# A nanobody against an insect fatty acid-binding protein

A protein that carries fatty acids must accommodate both an oily chain and a polar head, so a binder aimed at it faces mixed chemistry. It has to cover nonpolar surface without stranding polar groups away from water. Here the target is fatty acid-binding protein 1 from Manduca sexta, and the binder is a nanobody.

Target sequence: MAYLGKVYKFDREENFDGFLKSIGLSEEQVQKYLQYKPSSQLVKEGDKYKYISVSSDGTKETVFESGVETDDVVQGGLPIKTTYTVDGNTVTQVVNSAQGSATFKREYNGDELKVTITSSEWDGVAYRYYKA

Starting nanobody: EVQLLESGGGLVQPGGSLRLSCAASGFTFSNNFMSWVRQAPGKGPEWVSGINGSGSSTYYADSVKGRFTISRDNSKNTLYLQMNSLRAEDTAVYYCAKFFWFPDGYGWIYRGQGTLVTVSS

Co-folded model of the target and the binder:
């Protein structure tokens, strides 16, 4: 899997501002939250994977096994359940919480990473793009 | 601008009751899942309860299930938490909260200033 170990830096996004507006944020708040532009790295550690996200807020690391649901907490205390599924060049993350669910489909193609975002609370689709 | 203003905290004896309120403005309240989060002195934040936009579905942490009731009045843009059978371990600052999350699992909380609940003899 050629994408393992590569660091993908945020490049651009499509319709993520539409998602933020659909949940009631003001234009000022939308612009603030659009500044979240992490890097992304996925490494394999034995039979497990480690997902590494680096932003201005620091580093977040998540260890997972493909297809195994794990418990986590969003910053500020909301419990979530997350499942990552690795299938070739596609890594799909499903997040469930009392608030709803979201799916982050990561498609790796050489030095490019496309993340497709859907949510149970929104009928649109958003995209975030990264380059290695 | 999103604003959340909690009220209704105070000093109460164990076994007592309090009702917290949260006045919301600056967003379409009825479209939004809302939560209560509490933070006891020296501890991290703990999610307590949540409710969907219409109020048809409610959710509770195990530590409060059966004792606390979340509700909302969308005509008044107000979120409520009825707290019964209070215990010393319920002592905390209580926040009305809205959570957001980003594609890489990063998330954040938007909350008010909080209201203090003290459960003590």
């Amino acid at each position: 899997m050629a994408y393992l170990g590569k660091v993908y830096k945020f490049d651009r996004e499509e319709n993520f501002d539409g998602f933020l507006k659909s949940i009631g944020l003001s234009e000022e708040q939308v612009q603030k939250y659009l500044q979240y532009k992490p890097s992304s790295q996925l490494v394999k550690e034995g039979d497990k994977y480690k997902y590494i996200s680096v932003s201005s807020d620091g580093t977040k690391e998540t260890v997972f096994e493909s297809g195994v649901e794990t418990d986590d907490v969003v910053q500020g205390g909301l419990p979530i359940k997350t499942t990552y599924t690795v299938d070739g060049n596609t890594v799909t993350q499903v997040v469930n919480s009392a608030q709803g669910s979201a799916t982050f489909k990561r498609e790796y193609n050489g030095d490019e990473l496309k993340v497709t975002i859907t949510s149970s609370e929104w009928d649109g689709v958003a995209y975030r793009y990264y380059k290695a | 601008e999103v604003q959340l203003l909690e009220s209704g905290g105070g000093l109460v004896q164990p076994g007592g009751s309090l009702r917290l309120s949260c006045a919301a403005s600056g967003f379409t309240f009825s479209n939004n899942f809302m939560s209560w989060v509490r933070q006891a002195p020296g501890k991290g934040p703990e999610w307590v309860s949540g409710i969907n936009g219409s109020g048809s579905s409610t959710y509770y942490a195990d530590s409060v299930k059966g004792r606390f009731t979340i509700s909302r009045d969308n005509s008044k843009n107000t979120l409520y938490l009825q707290m019964n059978s209070l215990r010393a371990e319920d002592t905390a600052v209580y926040y009305c909260a809205k959570f957001f999350w980003f594609p890489d699992g990063y998330g954040w909380i938007y909350r008010g200033q909080g209201t203090l609940v003290t459960v003590s003899s």

The structures and the effects on binding described here all come from computation, with nothing measured. Residues are numbered sequentially along each chain, not by an antibody scheme. Each mutant is made from and compared with the best design so far, initially the starting nanobody.

## 1. p.Asp104Tyr

Asp104, in the nanobody's CDR3 loop, lies against target Tyr51 and hydrogen-bonds to target Tyr130. With tyrosine in its place, computed binding goes down sharply. No reliable complex emerges, so it is only an inference that the loop, with its present neighbouring residues, cannot accommodate the ring.

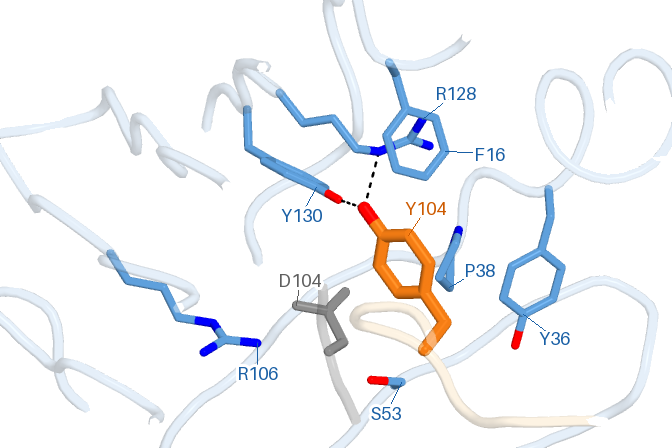
The p.Asp104Tyr site with target Tyr36, Arg106 and Tyr130, showing the old side chain in gray, the new in orange and target residues in blue. Each close-up shows one of several predicted models, with close polar atoms joined by dashes; the text counts only contacts that most of the models share.

## 2. p.Pro103Tyr

Pro103 of CDR3 touches the target's Phe16, Phe104, Ile117 and Arg128, and its backbone hydrogen-bonds to target Arg106. Tyrosine here is predicted to be harmless but no better, and is not kept. It meets target Pro38, Phe104 and Val115 and hydrogen-bonds to Arg128 and Tyr130, apparently trading one adequate fit for another.

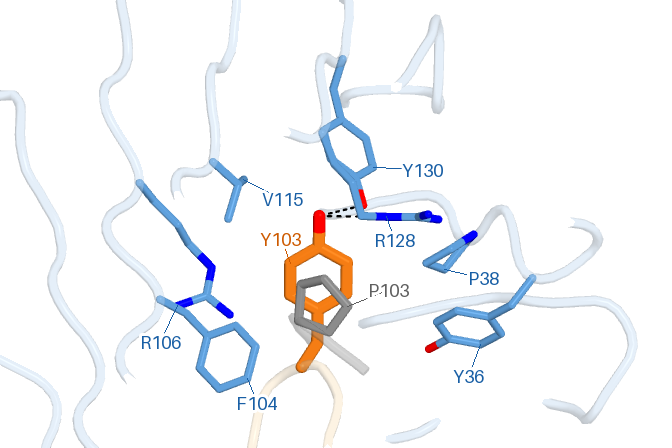
The p.Pro103Tyr site with target Phe104, Arg128 and Tyr130.

## 3. p.Tyr106Arg

CDR3's Tyr106 rests on target Tyr36 and hydrogen-bonds to target Gln75. Swapping in arginine leaves computed binding about level, so tyrosine stays. Arginine lies along target Lys60 and preserves the bond to Gln75, which may explain the tolerance.

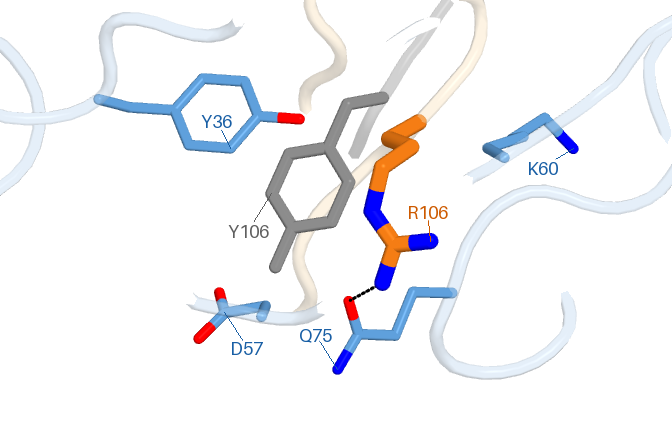
The p.Tyr106Arg site with target Tyr36, Lys60 and Gln75.

## 4. p.Trp108Asp

Trp108 of CDR3, which leans on Tyr33 in a target helix, becomes aspartate. The mutant performs about the same in silico and is set aside. Aspartate hydrogen-bonds to that same tyrosine, so a polar contact seems able to stand in for aromatic packing.

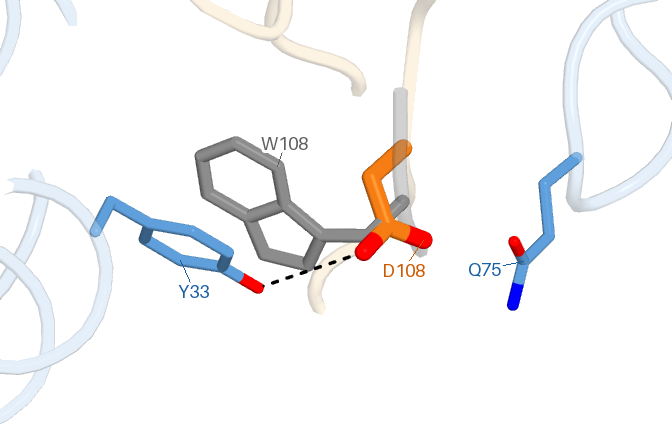
The p.Trp108Asp site with target Tyr33 and Gln75.

## 5. p.Gly105Trp

Gly105 in CDR3 only grazes target Lys60 and Gln93. Tryptophan is predicted to impair binding. Its ring reaches target Tyr33 and Tyr36, but nanobody Val2, Phe27 and Asn32 lose contacts with target Gln29, Gly24 and Ile23. The bulk may shift how the nanobody sits, although the same losses occur harmlessly in mutant 3.

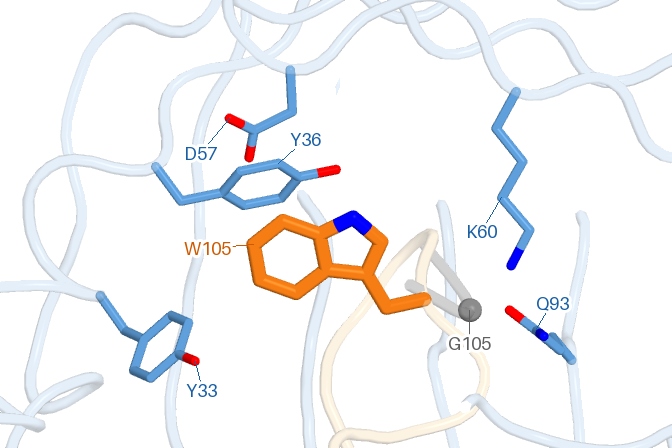
The p.Gly105Trp site with target Tyr33, Tyr36 and Lys60.

## 6. p.Phe33Tyr

The nanobody's Phe33, in CDR1, covers Ala98 and Gln99 of a target loop. With a hydroxyl added to the ring, the mutant is predicted to bind more weakly. Tyrosine keeps those partners, adds target Leu78 and forms a backbone hydrogen bond to Gln99. These contacts do not explain the decline; a cost of taking the hydroxyl out of water is one possibility.

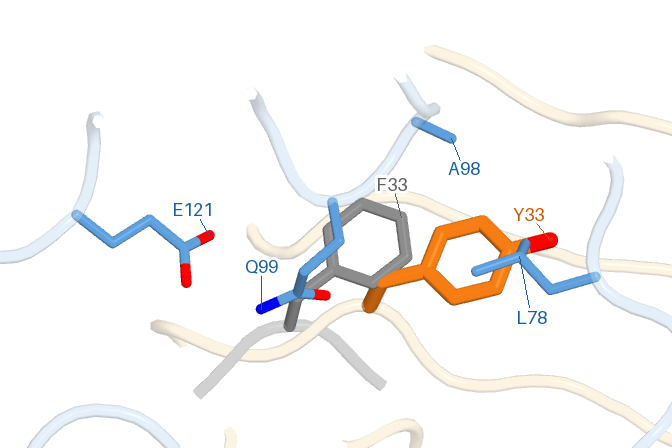
The p.Phe33Tyr site with target Leu78, Ala98 and Gln99.

## 7. p.Phe99Gly

Phe99 of CDR3 sits on target Val74, Gly76 and Leu78, with its backbone hydrogen-bonded to target Gln99. Cutting it back to glycine is predicted to be very harmful, and the nanobody can no longer be placed with confidence. The swap probably removes a hydrophobic anchor while loosening the loop.

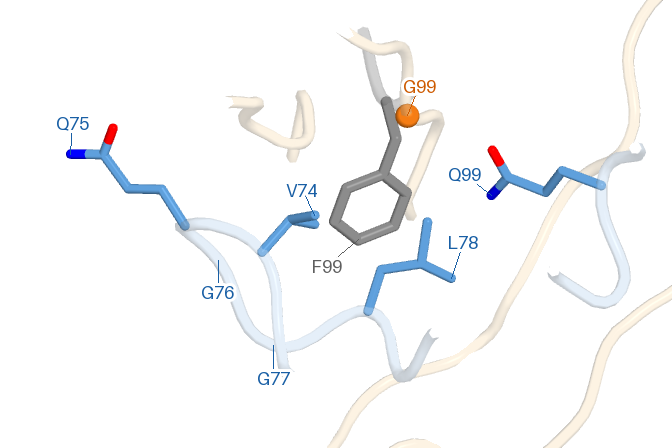
The p.Phe99Gly site with target Val74, Gly76 and Leu78.

## 8. p.Gly105Lys, p.Trp108Asp and p.Ile109Tyr

Three CDR3 residues change together: Gly105, which skims target Lys60 and Gln93; Trp108, on target Tyr33; and Ile109, on target Gly76. Computed binding goes up, and this mutant becomes the best design so far.

Tyr109 spans target Gln75 and Gly76, whereas Lys105 and Asp108 make only glancing contact. Elsewhere, nanobody Trp101 gains a hydrogen bond to target Glu121, and nanobody Tyr106 reaches target Ile80. Wider coverage or a resettled loop could be responsible, but no single swap can take the credit.

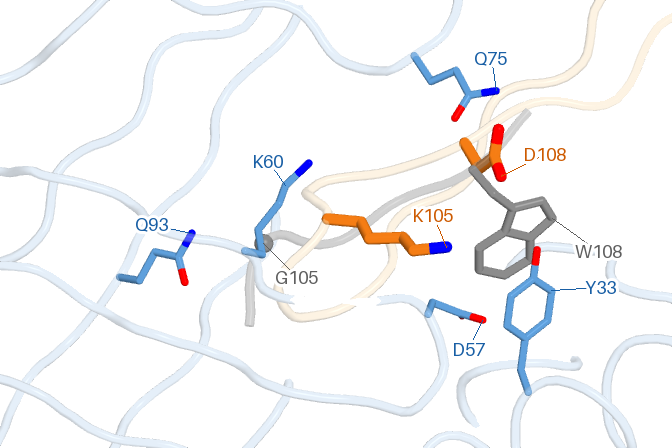
The p.Gly105Lys and p.Trp108Asp sites with target Tyr33, Asp57 and Gln75.

## 9. p.Phe33Val, p.Tyr59Trp and p.Pro103Val

This mutant alters every CDR. Nanobody Phe33 touches target Ala98 and Gln99, Tyr59 of CDR2 also meets Ala98, and Pro103 of CDR3 lies against target Phe16 and Phe104. The combination underperforms badly in silico and yields no trustworthy structure. Lost packing, crowding or loss of proline's rigidity might each contribute.

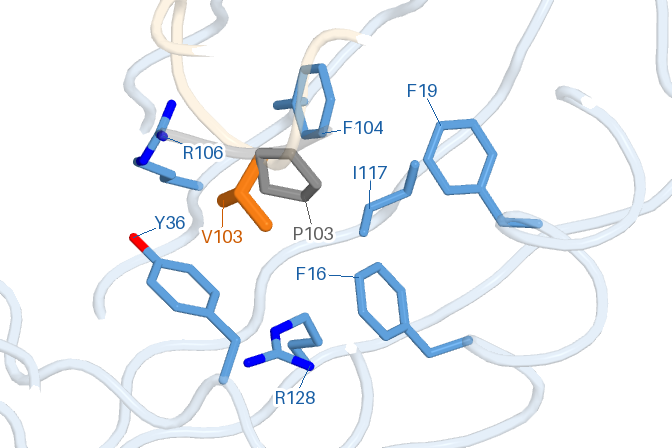
The p.Pro103Val site with target Phe16, Phe104 and Ile117.

## 10. p.Phe33Thr, p.Trp101Phe and p.Asp104Leu

Nanobody Phe33, on target Ala98 and Gln99, now changes alongside two CDR3 residues. Trp101 contacts target Ile80, Val95, Gly100 and Ala102 and hydrogen-bonds to Glu121. Asp104 hydrogen-bonds to target Tyr36, Tyr51 and Ser53 and forms a salt bridge with target Arg106.

Computed binding goes down steeply, leaving no dependable pose. Phenylalanine and leucine cannot reproduce those polar bonds, a plausible cause, though the three effects cannot be separated.

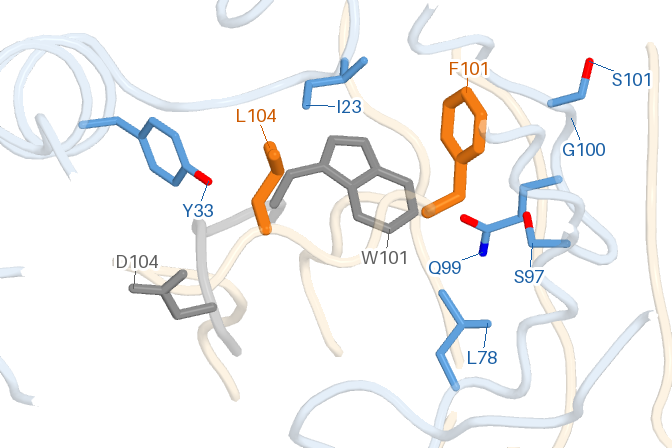
The p.Trp101Phe and p.Asp104Leu sites with target Ile23, Tyr33 and Gln99, the old binder overlaid on the new pose.

## 11. p.Phe102Leu

Phe102 of CDR3 lies among the target's aromatic Phe16, Tyr33 and Tyr36. Leucine is predicted to improve binding and is carried forward. Of those partners it keeps only Tyr33, while nanobody Asp104 trades packing against target Ser53 for Pro38. The contacts offer no clear explanation, but a smaller hydrophobic side chain may let the loop settle with less strain.

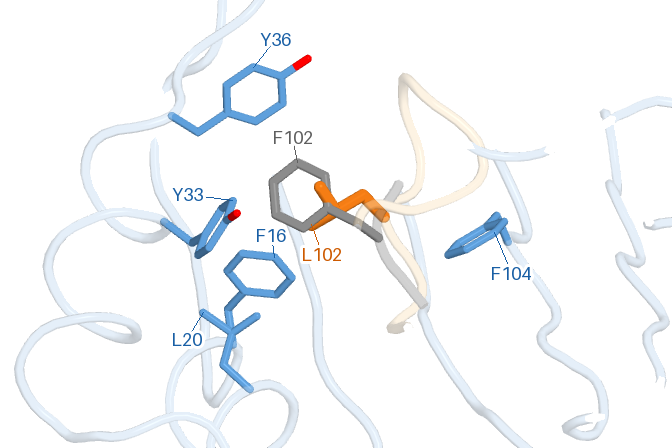
The p.Phe102Leu site with target Phe16, Tyr33 and Tyr36.

## 12. p.Lys98Leu

Lys98, at the base of CDR3, just brushes target Ile23. Leucine makes little difference to computed binding and is not adopted. It too hardly reaches Ile23, suggesting that the charge matters little here and that contacts gained and lost elsewhere roughly cancel.

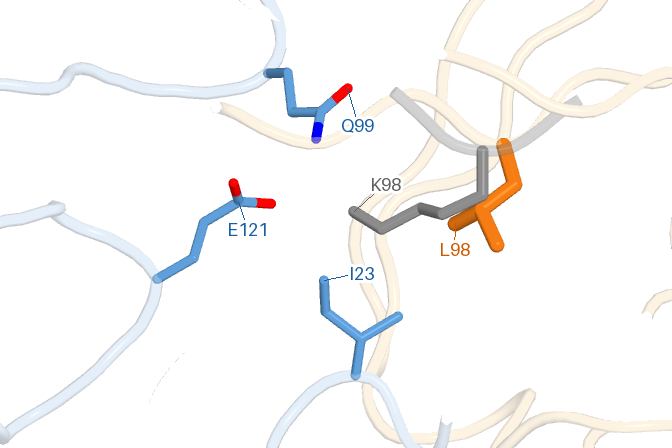
The p.Lys98Leu site with target Ile23, Gln99 and Glu121.

## 13. p.Tyr106Leu

Nanobody Tyr106 now lies against target Lys60, Asp72, Ile80, Thr82 and Gln93, hydrogen-bonding to Thr62 and Asp72. The swap to leucine is predicted to be neutral, and tyrosine remains. Leucine touches just target Asp72 and Ile80 and makes neither bond, so the ring's extensive contacts seem to bring little net benefit.

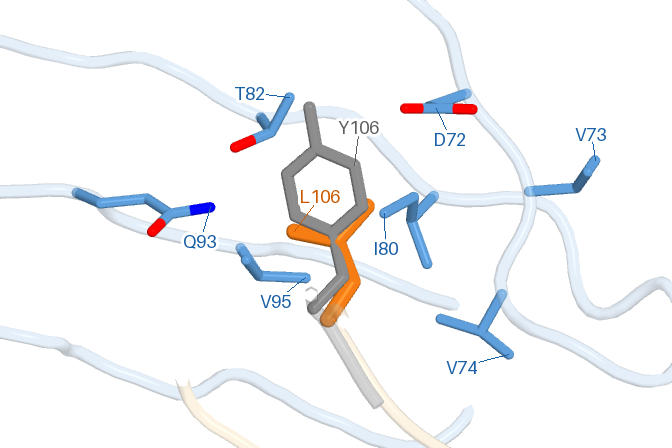
The p.Tyr106Leu site with target Asp72, Ile80 and Thr82.

## 14. p.Asp104Lys

Lysine reverses the charge of nanobody Asp104, which at this stage touches target Pro38 and hydrogen-bonds to target Tyr51 and Tyr130. The mutant is predicted to bind far more weakly, and its placement is uncertain. A positive charge probably suits this spot poorly, with the target's Arg106 nearby.

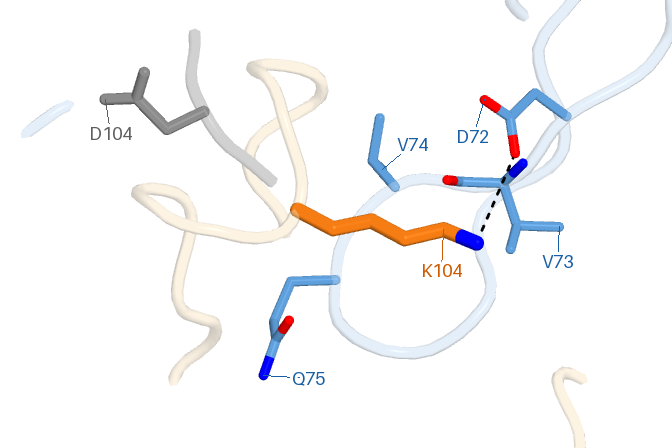
The p.Asp104Lys site with target Asp72, Val74 and Gln75, the old binder overlaid on the new pose.

## 15. p.Asp104Tyr

Nanobody Asp104, still engaged with target Pro38, Tyr51 and Tyr130, becomes tyrosine as in mutant 1. This time the mutant slightly outperforms the best design so far in silico and replaces it.

The ring lies against target Tyr33 and Tyr36, and the residue hydrogen-bonds to the backbone of Tyr33. The swaps since made at nanobody positions 102, 105, 108 and 109 apparently change what fits. Leu102 may leave room beside target Tyr36, though no mutant isolates that effect.

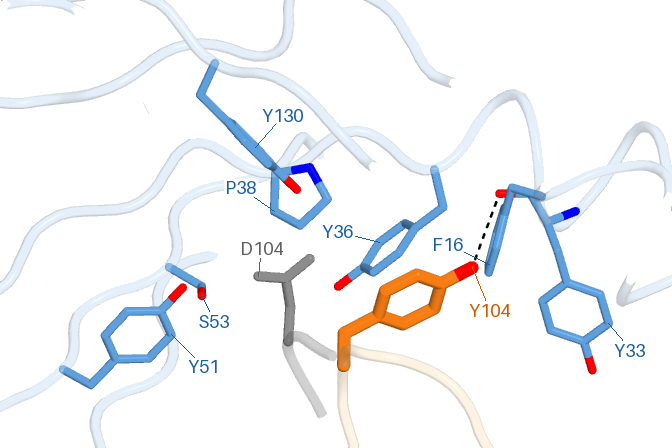
The p.Asp104Tyr site with target Tyr33, Tyr36, Tyr51 and Tyr130.

## 16. p.Tyr106Asn

Nanobody Tyr106 hydrogen-bonds to target Asp72 and also touches target Ile80 and Thr82. Asparagine is predicted to be helpful, and the swap is kept. It hydrogen-bonds to target Asp72, Gln93 and the backbone of Val73 while resting on Val74 and Ile80. Nanobody Trp101 gains contact with target Val74 and Gln99, and nanobody Pro103 regains its backbone bond to target Arg106.

A compact amide, both donor and acceptor, probably matches the polar groups on these strands better than a long phenol or a nonpolar leucine does.

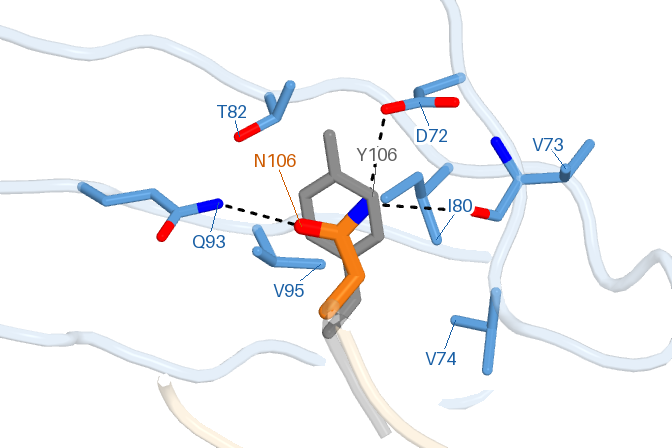
The p.Tyr106Asn site with target Asp72, Val73 and Gln93.

## 17. p.Pro103Lys

Nanobody Pro103 nestles against target Phe16, Phe104 and Ile117, its backbone bonded to target Arg106. Lysine is predicted to impair binding severely, and no credible complex results. Since tyrosine is tolerated in the starting design, the likelier trouble is a positive charge among hydrophobic groups and beside an arginine, rather than size alone.

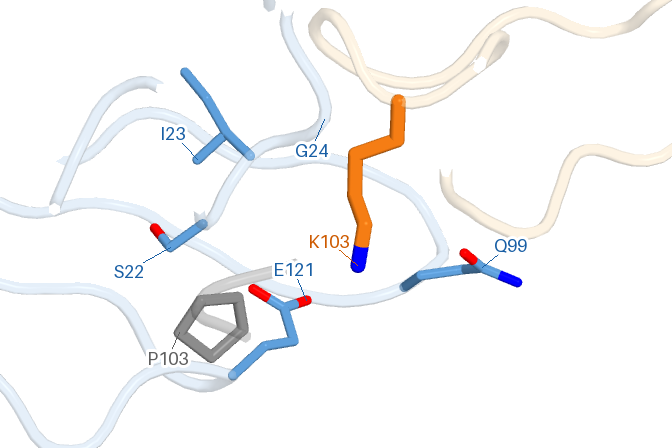
The p.Pro103Lys site with target Ile23, Gln99 and Glu121, the old binder overlaid on the new pose.

## What the target wants from a binder

The best design overall is mutant 16, which carries p.Phe102Leu, p.Asp104Tyr, p.Gly105Lys, p.Tyr106Asn, p.Trp108Asp and p.Ile109Tyr. It is predicted to bind far more tightly than the starting nanobody, with a confidently modelled interface.

Final nanobody: EVQLLESGGGLVQPGGSLRLSCAASGFTFSNNFMSWVRQAPGKGPEWVSGINGSGSSTYYADSVKGRFTISRDNSKNTLYLQMNSLRAEDTAVYYCAKFFWLPYKNGDYYRGQGTLVTVSS

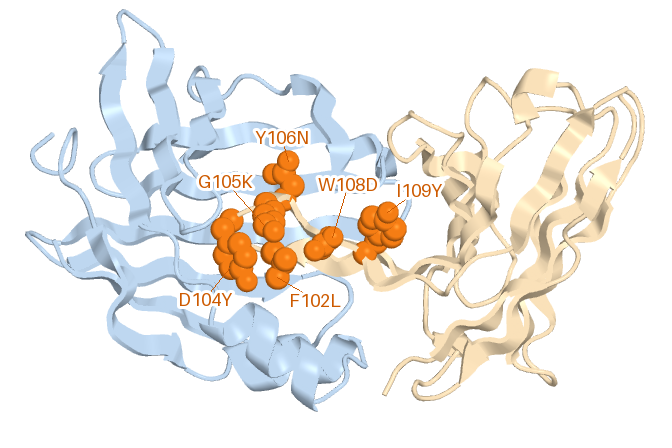
The final complex, with the target in pale blue, the nanobody in pale orange and side chains that differ from the start as orange spheres.

The predictions favor an interface carried by a largely hydrophobic stretch of CDR3. Nanobody Phe99 covers target Val74, Gly76 and Leu78, and appears to need its bulk. Nanobody Pro103 fits against target Phe16, Phe104 and Ile117. Judging by contacts alone, nanobody Phe100 suits target Ile23, Leu25 and Tyr33, while Trp101 combines broad packing with a hydrogen bond to target Glu121. Outside CDR3, nanobody Phe33, Trp47 and Tyr59 cover target loops, with phenylalanine favored over tyrosine at 33.

Around this core, the predictions favor leucine over phenylalanine at nanobody position 102 and a small hydrogen-bonding amide at 106. Position 104 takes aspartate or, with a slight advantage in the altered loop, tyrosine. Nanobody Lys105, Asp108 and Tyr109 are favored only as a group.

The computed results argue against lysine at nanobody positions 103 and 104, glycine at 99 and tryptophan at 105. They also caution against judging a swap by the contacts it adds, or assuming that its effect holds once its neighbours change.